Target, archaeal DNA-directed RNA polymerase subunit H: MMGHQWVPKHRLMKEDEVLALLAKYGIRKNQLPKMLDGDPMAMLVGAKPGDVIEITRVRETSGENKYYRVVVRSLME

Starting nanobody (VHH): EVQLLESGGGLVQAGDSLRLSCAASGRTSSIYNVGWFRQAPGKEREFVAAIRWSGGNSYYADSVKGRFTISRDNAKNTVYLQMNSLKPEDTAIYYCAAFVLDSGSGGPNRGGELYWGQGTQVTVSS

Folding the sequences together gives this model.
């Protein structure tokens, strides 16, 4: 039996994809939930402050859901 | 596009060493970073270590610093995790993850995606 939970997909969004996302929802980048640039996932994907990471979670009951985080500079690491 | 195969897991006693391997195939020239994560039963997946594919920095979770070493052999498209001084708390399924740049990515239009292996079980008995 595999026994592990589904691991969310992480994708570093291209600049034009970020602009389209923000325009679609009528929001600014600073209104997105944050991820610190010291976060291991941010470091693994090489994300810098201002980059946006798309997280895709697949759940049995709700299907595929996408979440977005903007990477911000860590003040304490 | 990139496939990852972990190997080297097994059952060992506390204080023993193991070396895990993560062999990458497919579009390996586009790999940016490779890392190891682990997940113990009933716990969330946690970061262990990561390394820049083309050379450079490596970094570690505090819980493994001084005991684990991540390294790479780019000629073999393989990343290793040398695990020394193993503790029962290190028992988990260990997953390799690779961040792979999109085709043609660079400059202001940089993008990419994480790929995960299937995992290898490490069990440390007291």
């Amino acid at each position: 039996m595999m026994g592990h939970q589904w691991v969310p997909k992480h994708r570093l969004m291209k600049e034009d994809e970020v602009l389209a996302l923000l325009a679609k929802y009528g929001i600014r980048k600073n209104q997105l939930p944050k991820m610190l640039d010291g976060d291991p996932m941010a470091m693994l994907v090489g994300a810098k402050p201002g980059d946006v990471i798309e997280i895709t979670r697949v759940r049995e009951t709700s299907g595929e859901n996408k979440y977005y985080r903007v990477v911000v500079r860590s003040l304490m690491e | 596009e990139v496939q990852l195969l972990e190997s080297g897991g097994g059952l060992v006693q506390a204080g023993d060493s193991l070396r895990l391997s993560c062999a990458a195939s497919g579009r390996t020239s586009s790999i940016y970073n490779v890392g190891w994560f682990r997940q113990a039963p009933g716990k969330e997946r946690e970061f262990v270590a990561a390394i820049r594919w083309s050379g450079g920095n490596s970094y570690y979770a505090d819980s493994v610093k001084g005991r684990f070493t991540i390294s790479r052999d780019n000629a073999k498209n393989t990343v290793y995790l040398q695990m020394n001084s193993l503790k029962p708390e290190d028992t988990a399924i260990y997953y390799c993850a690779a961040f792979v740049l999109d085709s043609g990515s660079g400059g202001p239009n940089r993008g990419g995606e994480l790929y995960w292996g299937q995992g290898t079980q490490v069990t440390v008995s007291s």

The site centres on a hydrophobic helical patch of the target made of Pro40, Met41, Met43, Leu44 and Val45, followed by the loop residue Gly46. It also takes in Val7, the strand from Lys9 to Leu12, and Lys14 to Asp16. Both chains are numbered sequentially, with no antibody numbering scheme. All structures and outcomes here are computed predictions that have not been tested by experiment. Each candidate is one mutation of the parent, the best design so far.

Against the starting design, Ala50Met in CDR2 is predicted to give a better binder. Alanine only grazes target Leu44, whereas methionine packs against Pro40, Met43 and Leu44. Filling this hydrophobic space seems to outweigh the hydrogen bonds lost elsewhere, from binder Gln39 to target Gln5 and from binder Tyr59 to the backbone of target Met43 and Leu44. This candidate becomes the parent.

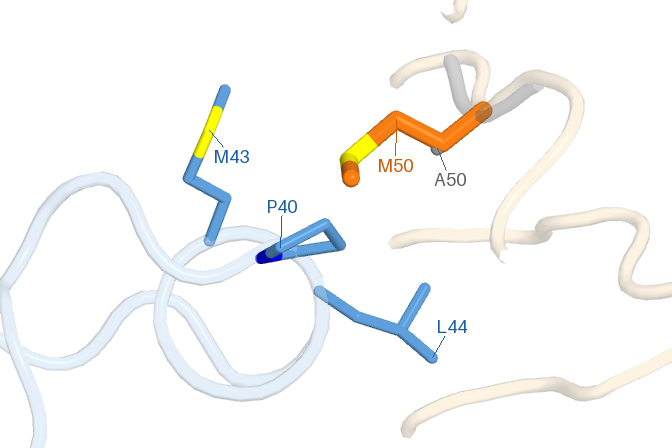
Ala50Met beside target Pro40, Met43 and Leu44, with the old side chain gray, the new one orange and target residues blue. These views use one predicted model apiece and draw its polar contacts as dashes; a bond that most other predictions lack is treated as absent in the text.

With Asn33Gly in CDR1, binding drops sharply, per the model. Asparagine hydrogen-bonds to the backbone of target Met43 and Leu44 and rests against Leu44. Glycine has no side chain to do either job, which may be why the candidate finds no reliable binding position.

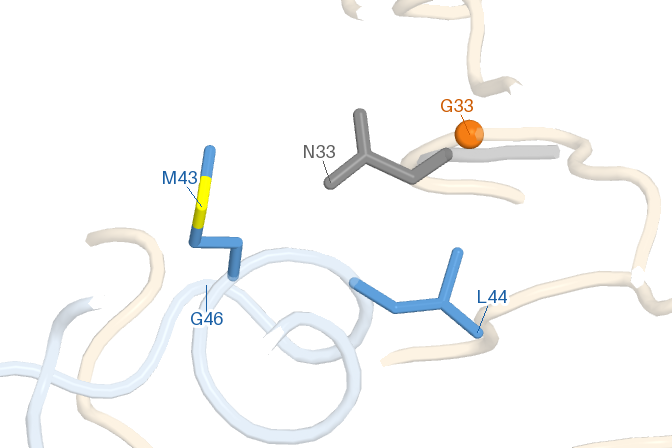
Asn33Gly laid onto the parent's pose, with target Met43, Leu44 and Gly46.

If Asn33Gln is made, the nanobody is expected to bind less well. Glutamine keeps both hydrogen bonds and the packing on target Leu44, so the contacts do not explain the decline. Its extra methylene may make the same amide harder to place without strain.

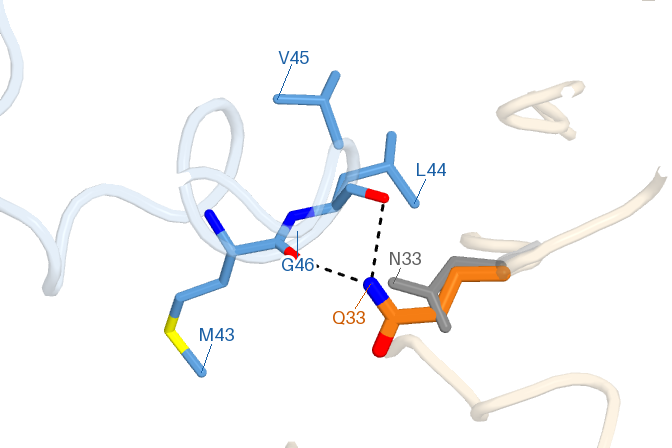
Asn33Gln with target Met43, Leu44, Val45 and Gly46.

When Tyr32Arg is applied in CDR1, predicted binding stays about the same. In this parent the tyrosine merely brushes target Leu44 and Gly46, so there is probably little to lose, and arginine finds no lasting partner. Binder Asn33 gives up its bond to target Met43, and binder Met50 its packing on Pro40, at no clear cost. The parent is kept.

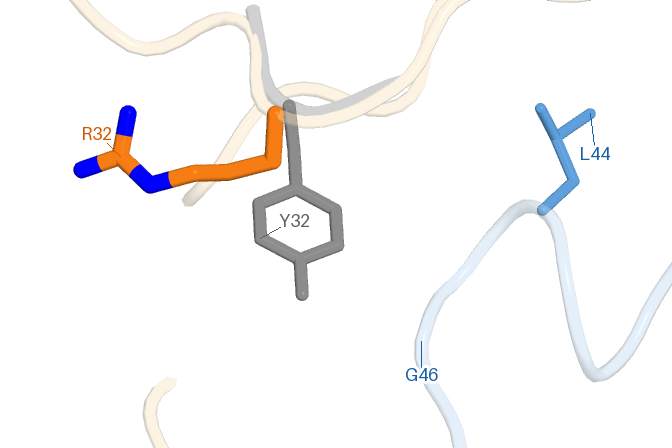
Tyr32Arg with target Leu44 and Gly46.

Relative to the parent, Gly112Asp in CDR3 is predicted to make a far poorer binder. The glycine forms a backbone-to-backbone hydrogen bond with target Leu12, and with aspartate the model cannot place the nanobody confidently. Such a close approach of two main chains may leave no room for a side chain, particularly a charged one.

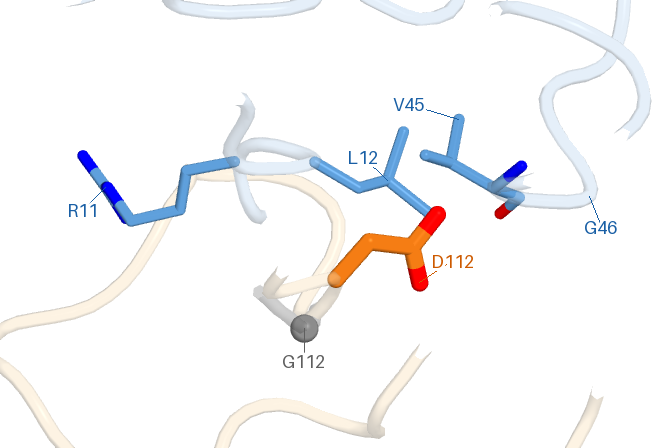
Gly112Asp laid onto the parent's pose, with target Arg11, Leu12, Val45 and Gly46.

The next candidate carries Leu114Phe in CDR3, and modelled binding falls steeply. Leucine pairs its backbone with target His10 and packs against His10 and Leu44. Phenylalanine yields no dependable complex. It is also hydrophobic, so the likelier trouble is fitting a broad, rigid ring between the target's strand and helix.

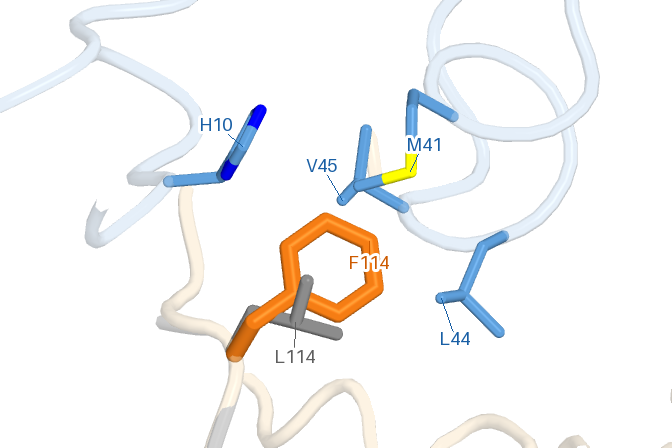
Leu114Phe laid onto the parent's pose, with target His10, Met41, Leu44 and Val45.

If CDR3 takes Arg110Tyr, the nanobody is expected to bind much more weakly. Arginine makes a salt bridge with target Asp51 and a hydrogen bond to the backbone of Gly46. Tyrosine makes neither and only skims target Leu12, while the salt bridge from binder Glu113 to target Lys9 also disappears. A neutral ring appears to be a poor substitute for a long cationic side chain at this polar edge.

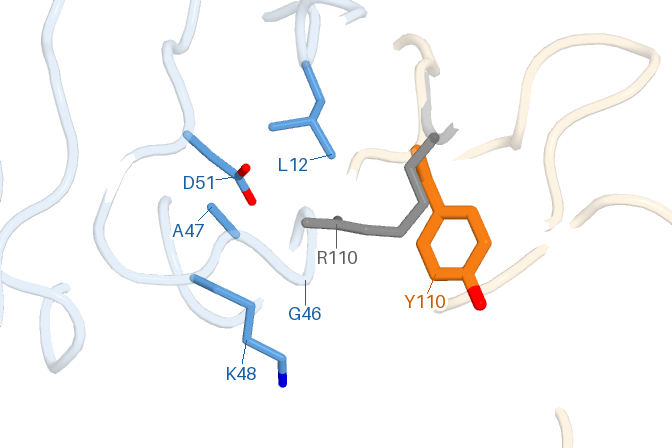
Arg110Tyr with target Leu12, Gly46, Ala47, Lys48 and Asp51.

When Phe99Gly is applied in CDR3, the predicted interaction strengthens. Phenylalanine packs on target Leu12 and Val45, while glycine hardly reaches Leu44 and Val45, so the gain probably arises elsewhere. Binder Tyr32 now packs on target Val45, and binder Phe37 on Pro40. Binder Asn33 trades its side-chain hydrogen bond to target Leu44 for one between the two backbones, and the salt bridge from binder Glu113 to target Lys9 is lost. Removing the ring may let the helix settle closer against the nanobody. The new parent carries Met50 and Gly99.

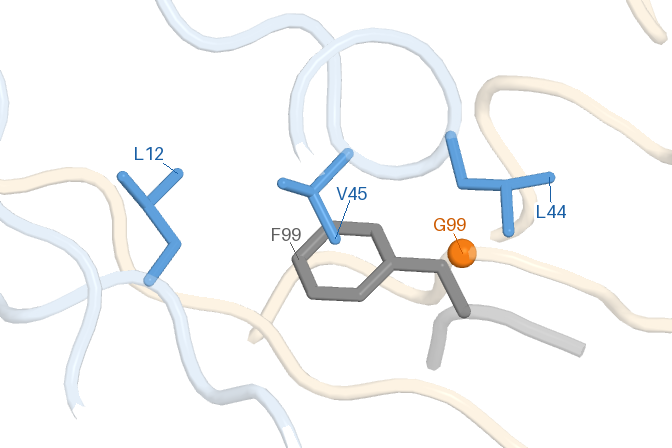
Phe99Gly with target Leu12, Leu44 and Val45.

Against this parent, Ala97Arg at the base of CDR3 is predicted to leave a much weaker binder. Alanine makes only glancing contact with target Leu44, and the arginine candidate has no trustworthy docked structure. A long, charged side chain is probably hard to accommodate beside the hydrophobic helix.

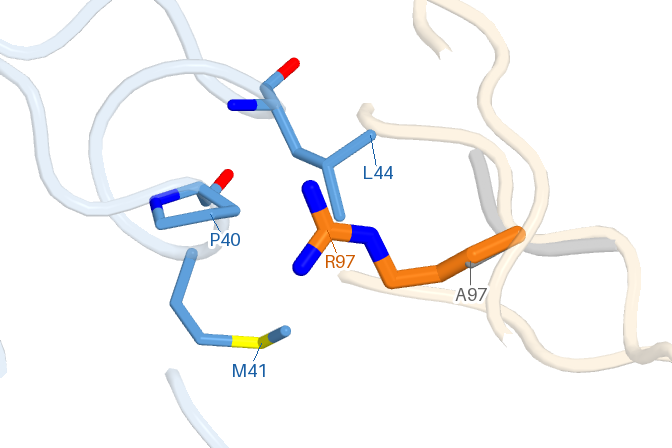
Ala97Arg laid onto the parent's pose, with target Pro40, Met41 and Leu44.

With Tyr59Met in CDR2, binding holds roughly steady, per the model. Both side chains pack on target Met43. Tyrosine's hydrogen bonds to the target were already lost with Ala50Met, so a nonpolar contact seems to be all this position needs to supply. The parent keeps Tyr59.

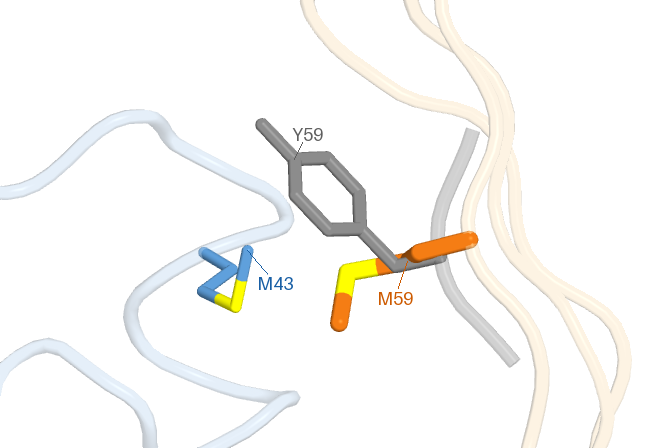
Tyr59Met with target Met43.

If Tyr32Leu is made, the nanobody is expected to bind worse. Tyrosine now lies across target Val45 and Gly46, and leucine reaches only Val45. Binder Asn33 reverts from its main-chain bond with target Leu44 to a side-chain one, and new packing of binder Leu114 on Val45 does not make up the difference. The ring may matter more since Phe99Gly, which would fit the earlier tolerance of arginine here.

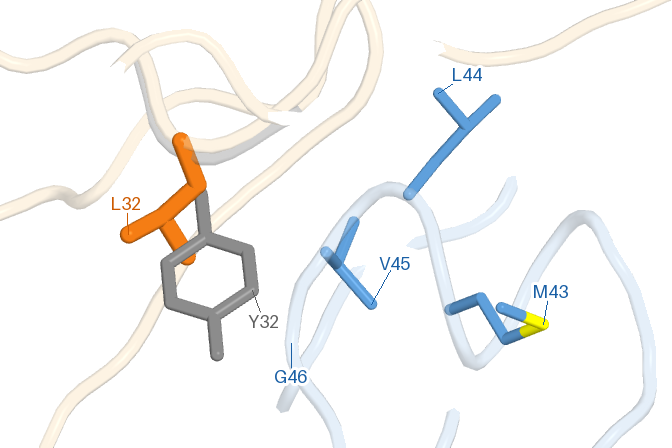
Tyr32Leu with target Met43, Leu44, Val45 and Gly46.

When Glu113Met is applied in CDR3, the modelled interaction weakens greatly. Glutamate rests against target Arg11, and methionine leaves the binding position uncertain. That one contact hardly accounts for so large an effect, though an acidic residue plausibly suits a strand bearing both Lys9 and Arg11.

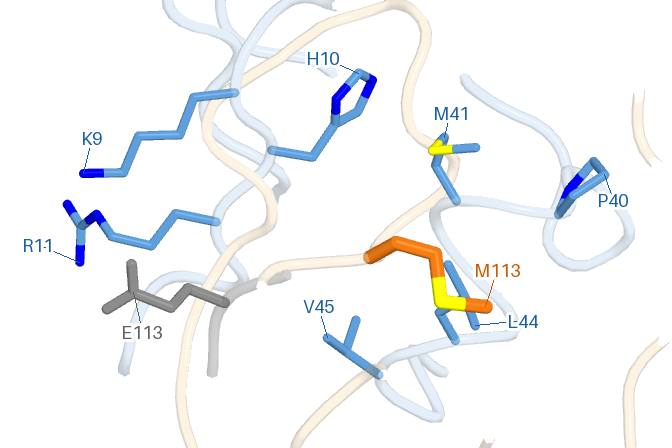
Glu113Met laid onto the parent's pose, with target Lys9 to Arg11, Pro40, Met41, Leu44 and Val45.

Compared with the parent, Asn33Phe is predicted to give a far poorer binder. Asparagine bonds to the backbone of target Met43 through its side chain and to Leu44 through its main chain. Phenylalanine produces no convincing complex, presumably because the ring cannot replace the amide's hydrogen bond and crowds the end of the helix.

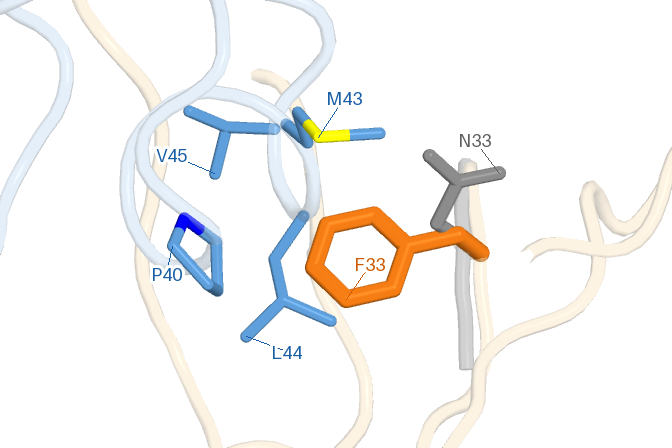
Asn33Phe laid onto the parent's pose, with target Pro40, Met43, Leu44 and Val45.

With Gly35Ile in CDR1, computed binding drops a long way. Glycine lies just within reach of target Leu44. Isoleucine packs on target Pro40 instead, but the nanobody docks differently, which suggests that the branched side chain occupies space the helix needs.

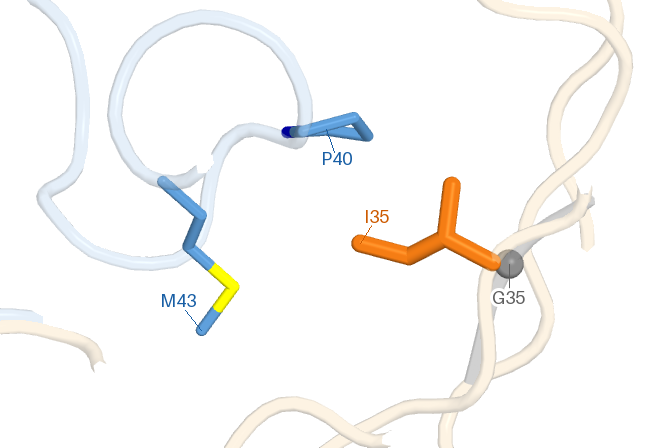
Gly35Ile with target Pro40 and Met43, the parent laid onto the new pose.

If Gly35Asp is made, the nanobody is expected to bind far worse. Glycine's light touch on target Leu44 gives way to a candidate with no well-defined placement. Since a nonpolar and a charged replacement both fare badly, lack of room is the simplest shared explanation.

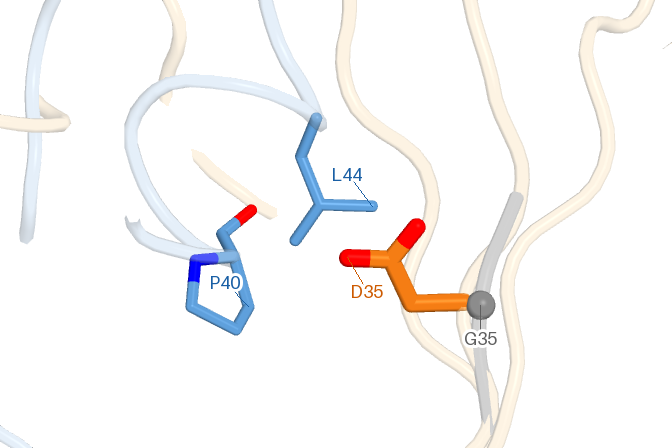
Gly35Asp laid onto the parent's pose, with target Pro40 and Leu44.

When Asn33Met is applied, predicted binding weakens severely. Methionine packs on target Met43 and Leu44 but loses both of asparagine's hydrogen bonds, and binder Tyr32 leaves target Val45. CDR3 gains contacts without rescuing the candidate: Pro108 pairs its backbone with target Glu15, Glu113 forms a salt bridge with Lys9, and Leu114 packs on Val45. Together, the variants at position 33 suggest a need for both an amide and a short reach.

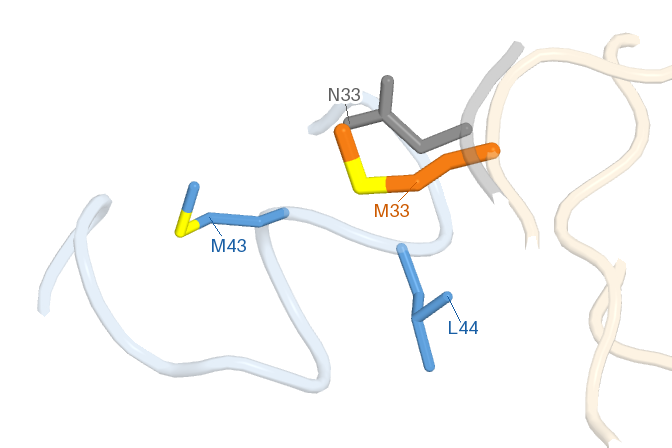
Asn33Met with target Met43 and Leu44.

Against the parent, Leu114Val is predicted to make a better binder. Valine keeps the backbone bond to target His10 and the packing on His10 and Leu44. It gives up target Met41, and binder Glu113 no longer rests on Arg11, so the contacts alone do not explain the gain. A smaller, beta-branched residue may favor the extended backbone and fit the space more easily, consistent with the result for phenylalanine. Val114 joins Met50 and Gly99 in the parent.

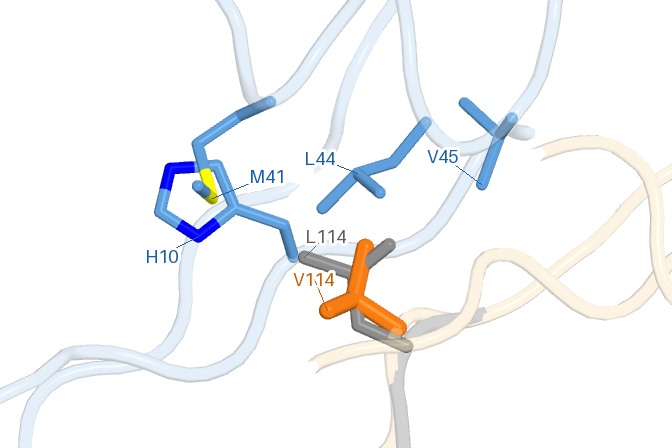
Leu114Val with target His10, Met41, Leu44 and Val45.

With Asn109Arg in CDR3, binding is about level, per the model. Asparagine packs on target Lys14 and Asp16 and hydrogen-bonds to the Asp16 backbone, while arginine holds no consistent contact. A new salt bridge from binder Asp102 to target Lys14 may offset the loss. The parent stays as it is.

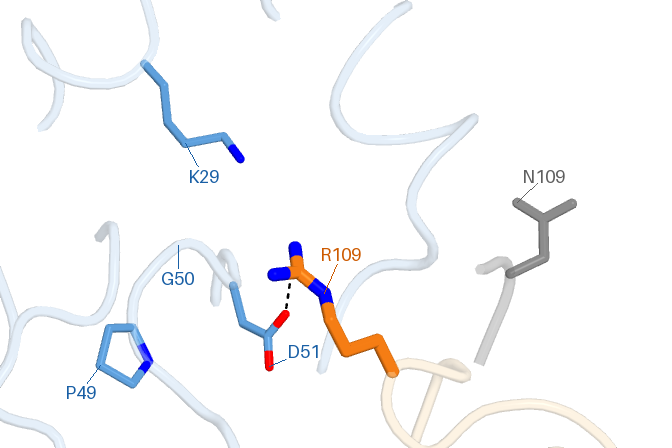
Asn109Arg with target Lys29, Pro49, Gly50 and Asp51, the parent laid onto the new pose.

If Ala97Trp is made, the nanobody is expected to bind much less well. Where alanine scarcely meets target Leu44, tryptophan packs on Val7, Met41 and Leu44, but binder Trp116 loses its hold on Met41. As with arginine, bulk here probably disturbs the surrounding fit, despite the added contacts.

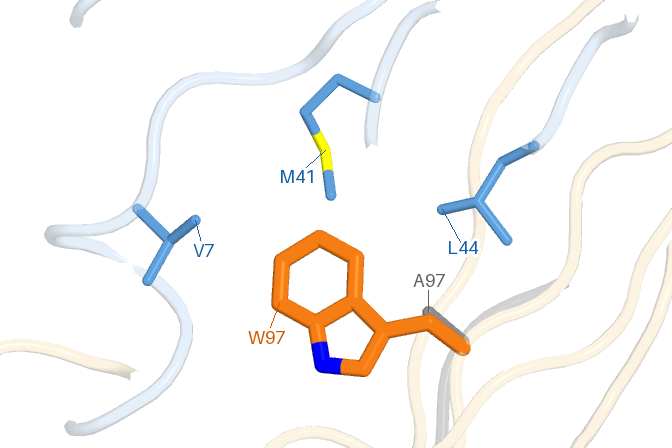
Ala97Trp with target Val7, Met41 and Leu44.

The best design overall combines Ala50Met, Phe99Gly and Leu114Val. Its interface is modelled with confidence, and it is predicted to bind far better than the starting nanobody.

Final sequence: EVQLLESGGGLVQAGDSLRLSCAASGRTSSIYNVGWFRQAPGKEREFVAMIRWSGGNSYYADSVKGRFTISRDNAKNTVYLQMNSLKPEDTAIYYCAAGVLDSGSGGPNRGGEVYWGQGTQVTVSS

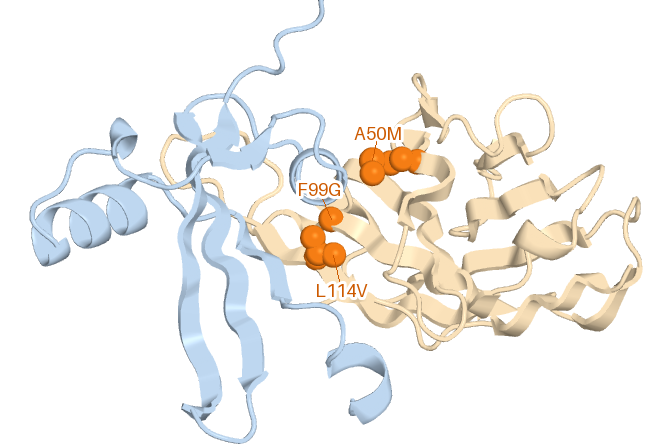
The final complex, with the target pale blue, the binder pale orange and the side chains that differ from the start as orange spheres.

The predictions favor a close-fitting hydrophobic cradle for the target helix from Pro40 to Val45. On the binder, Met50 supplies a long nonpolar side chain, alongside framework Phe37, Phe47 and Trp116. Tyrosine or methionine serves at 59, and tyrosine is preferred to leucine at 32. The cradle also seems to need open space, with glycine at 35 and 99 and alanine at 97.

Hydrogen bonds to the target's backbone appear to fix the position. Asn33 holds the end of the helix, and none of its tested replacements matches it. Gly112 and Val114 pair with target Leu12 and His10, with a compact hydrophobic side chain favored at 114. At the edge, Glu113 and Arg110 are worth keeping, although the final model shows Arg110 near the like-charged target Lys48 and without its Asp51 salt bridge. Position 109 is more forgiving. The predictions argue against added bulk or charge at 35, 97 and 112, aromatic rings at 33, 110 and 114, and assuming that more contacts mean a better fit.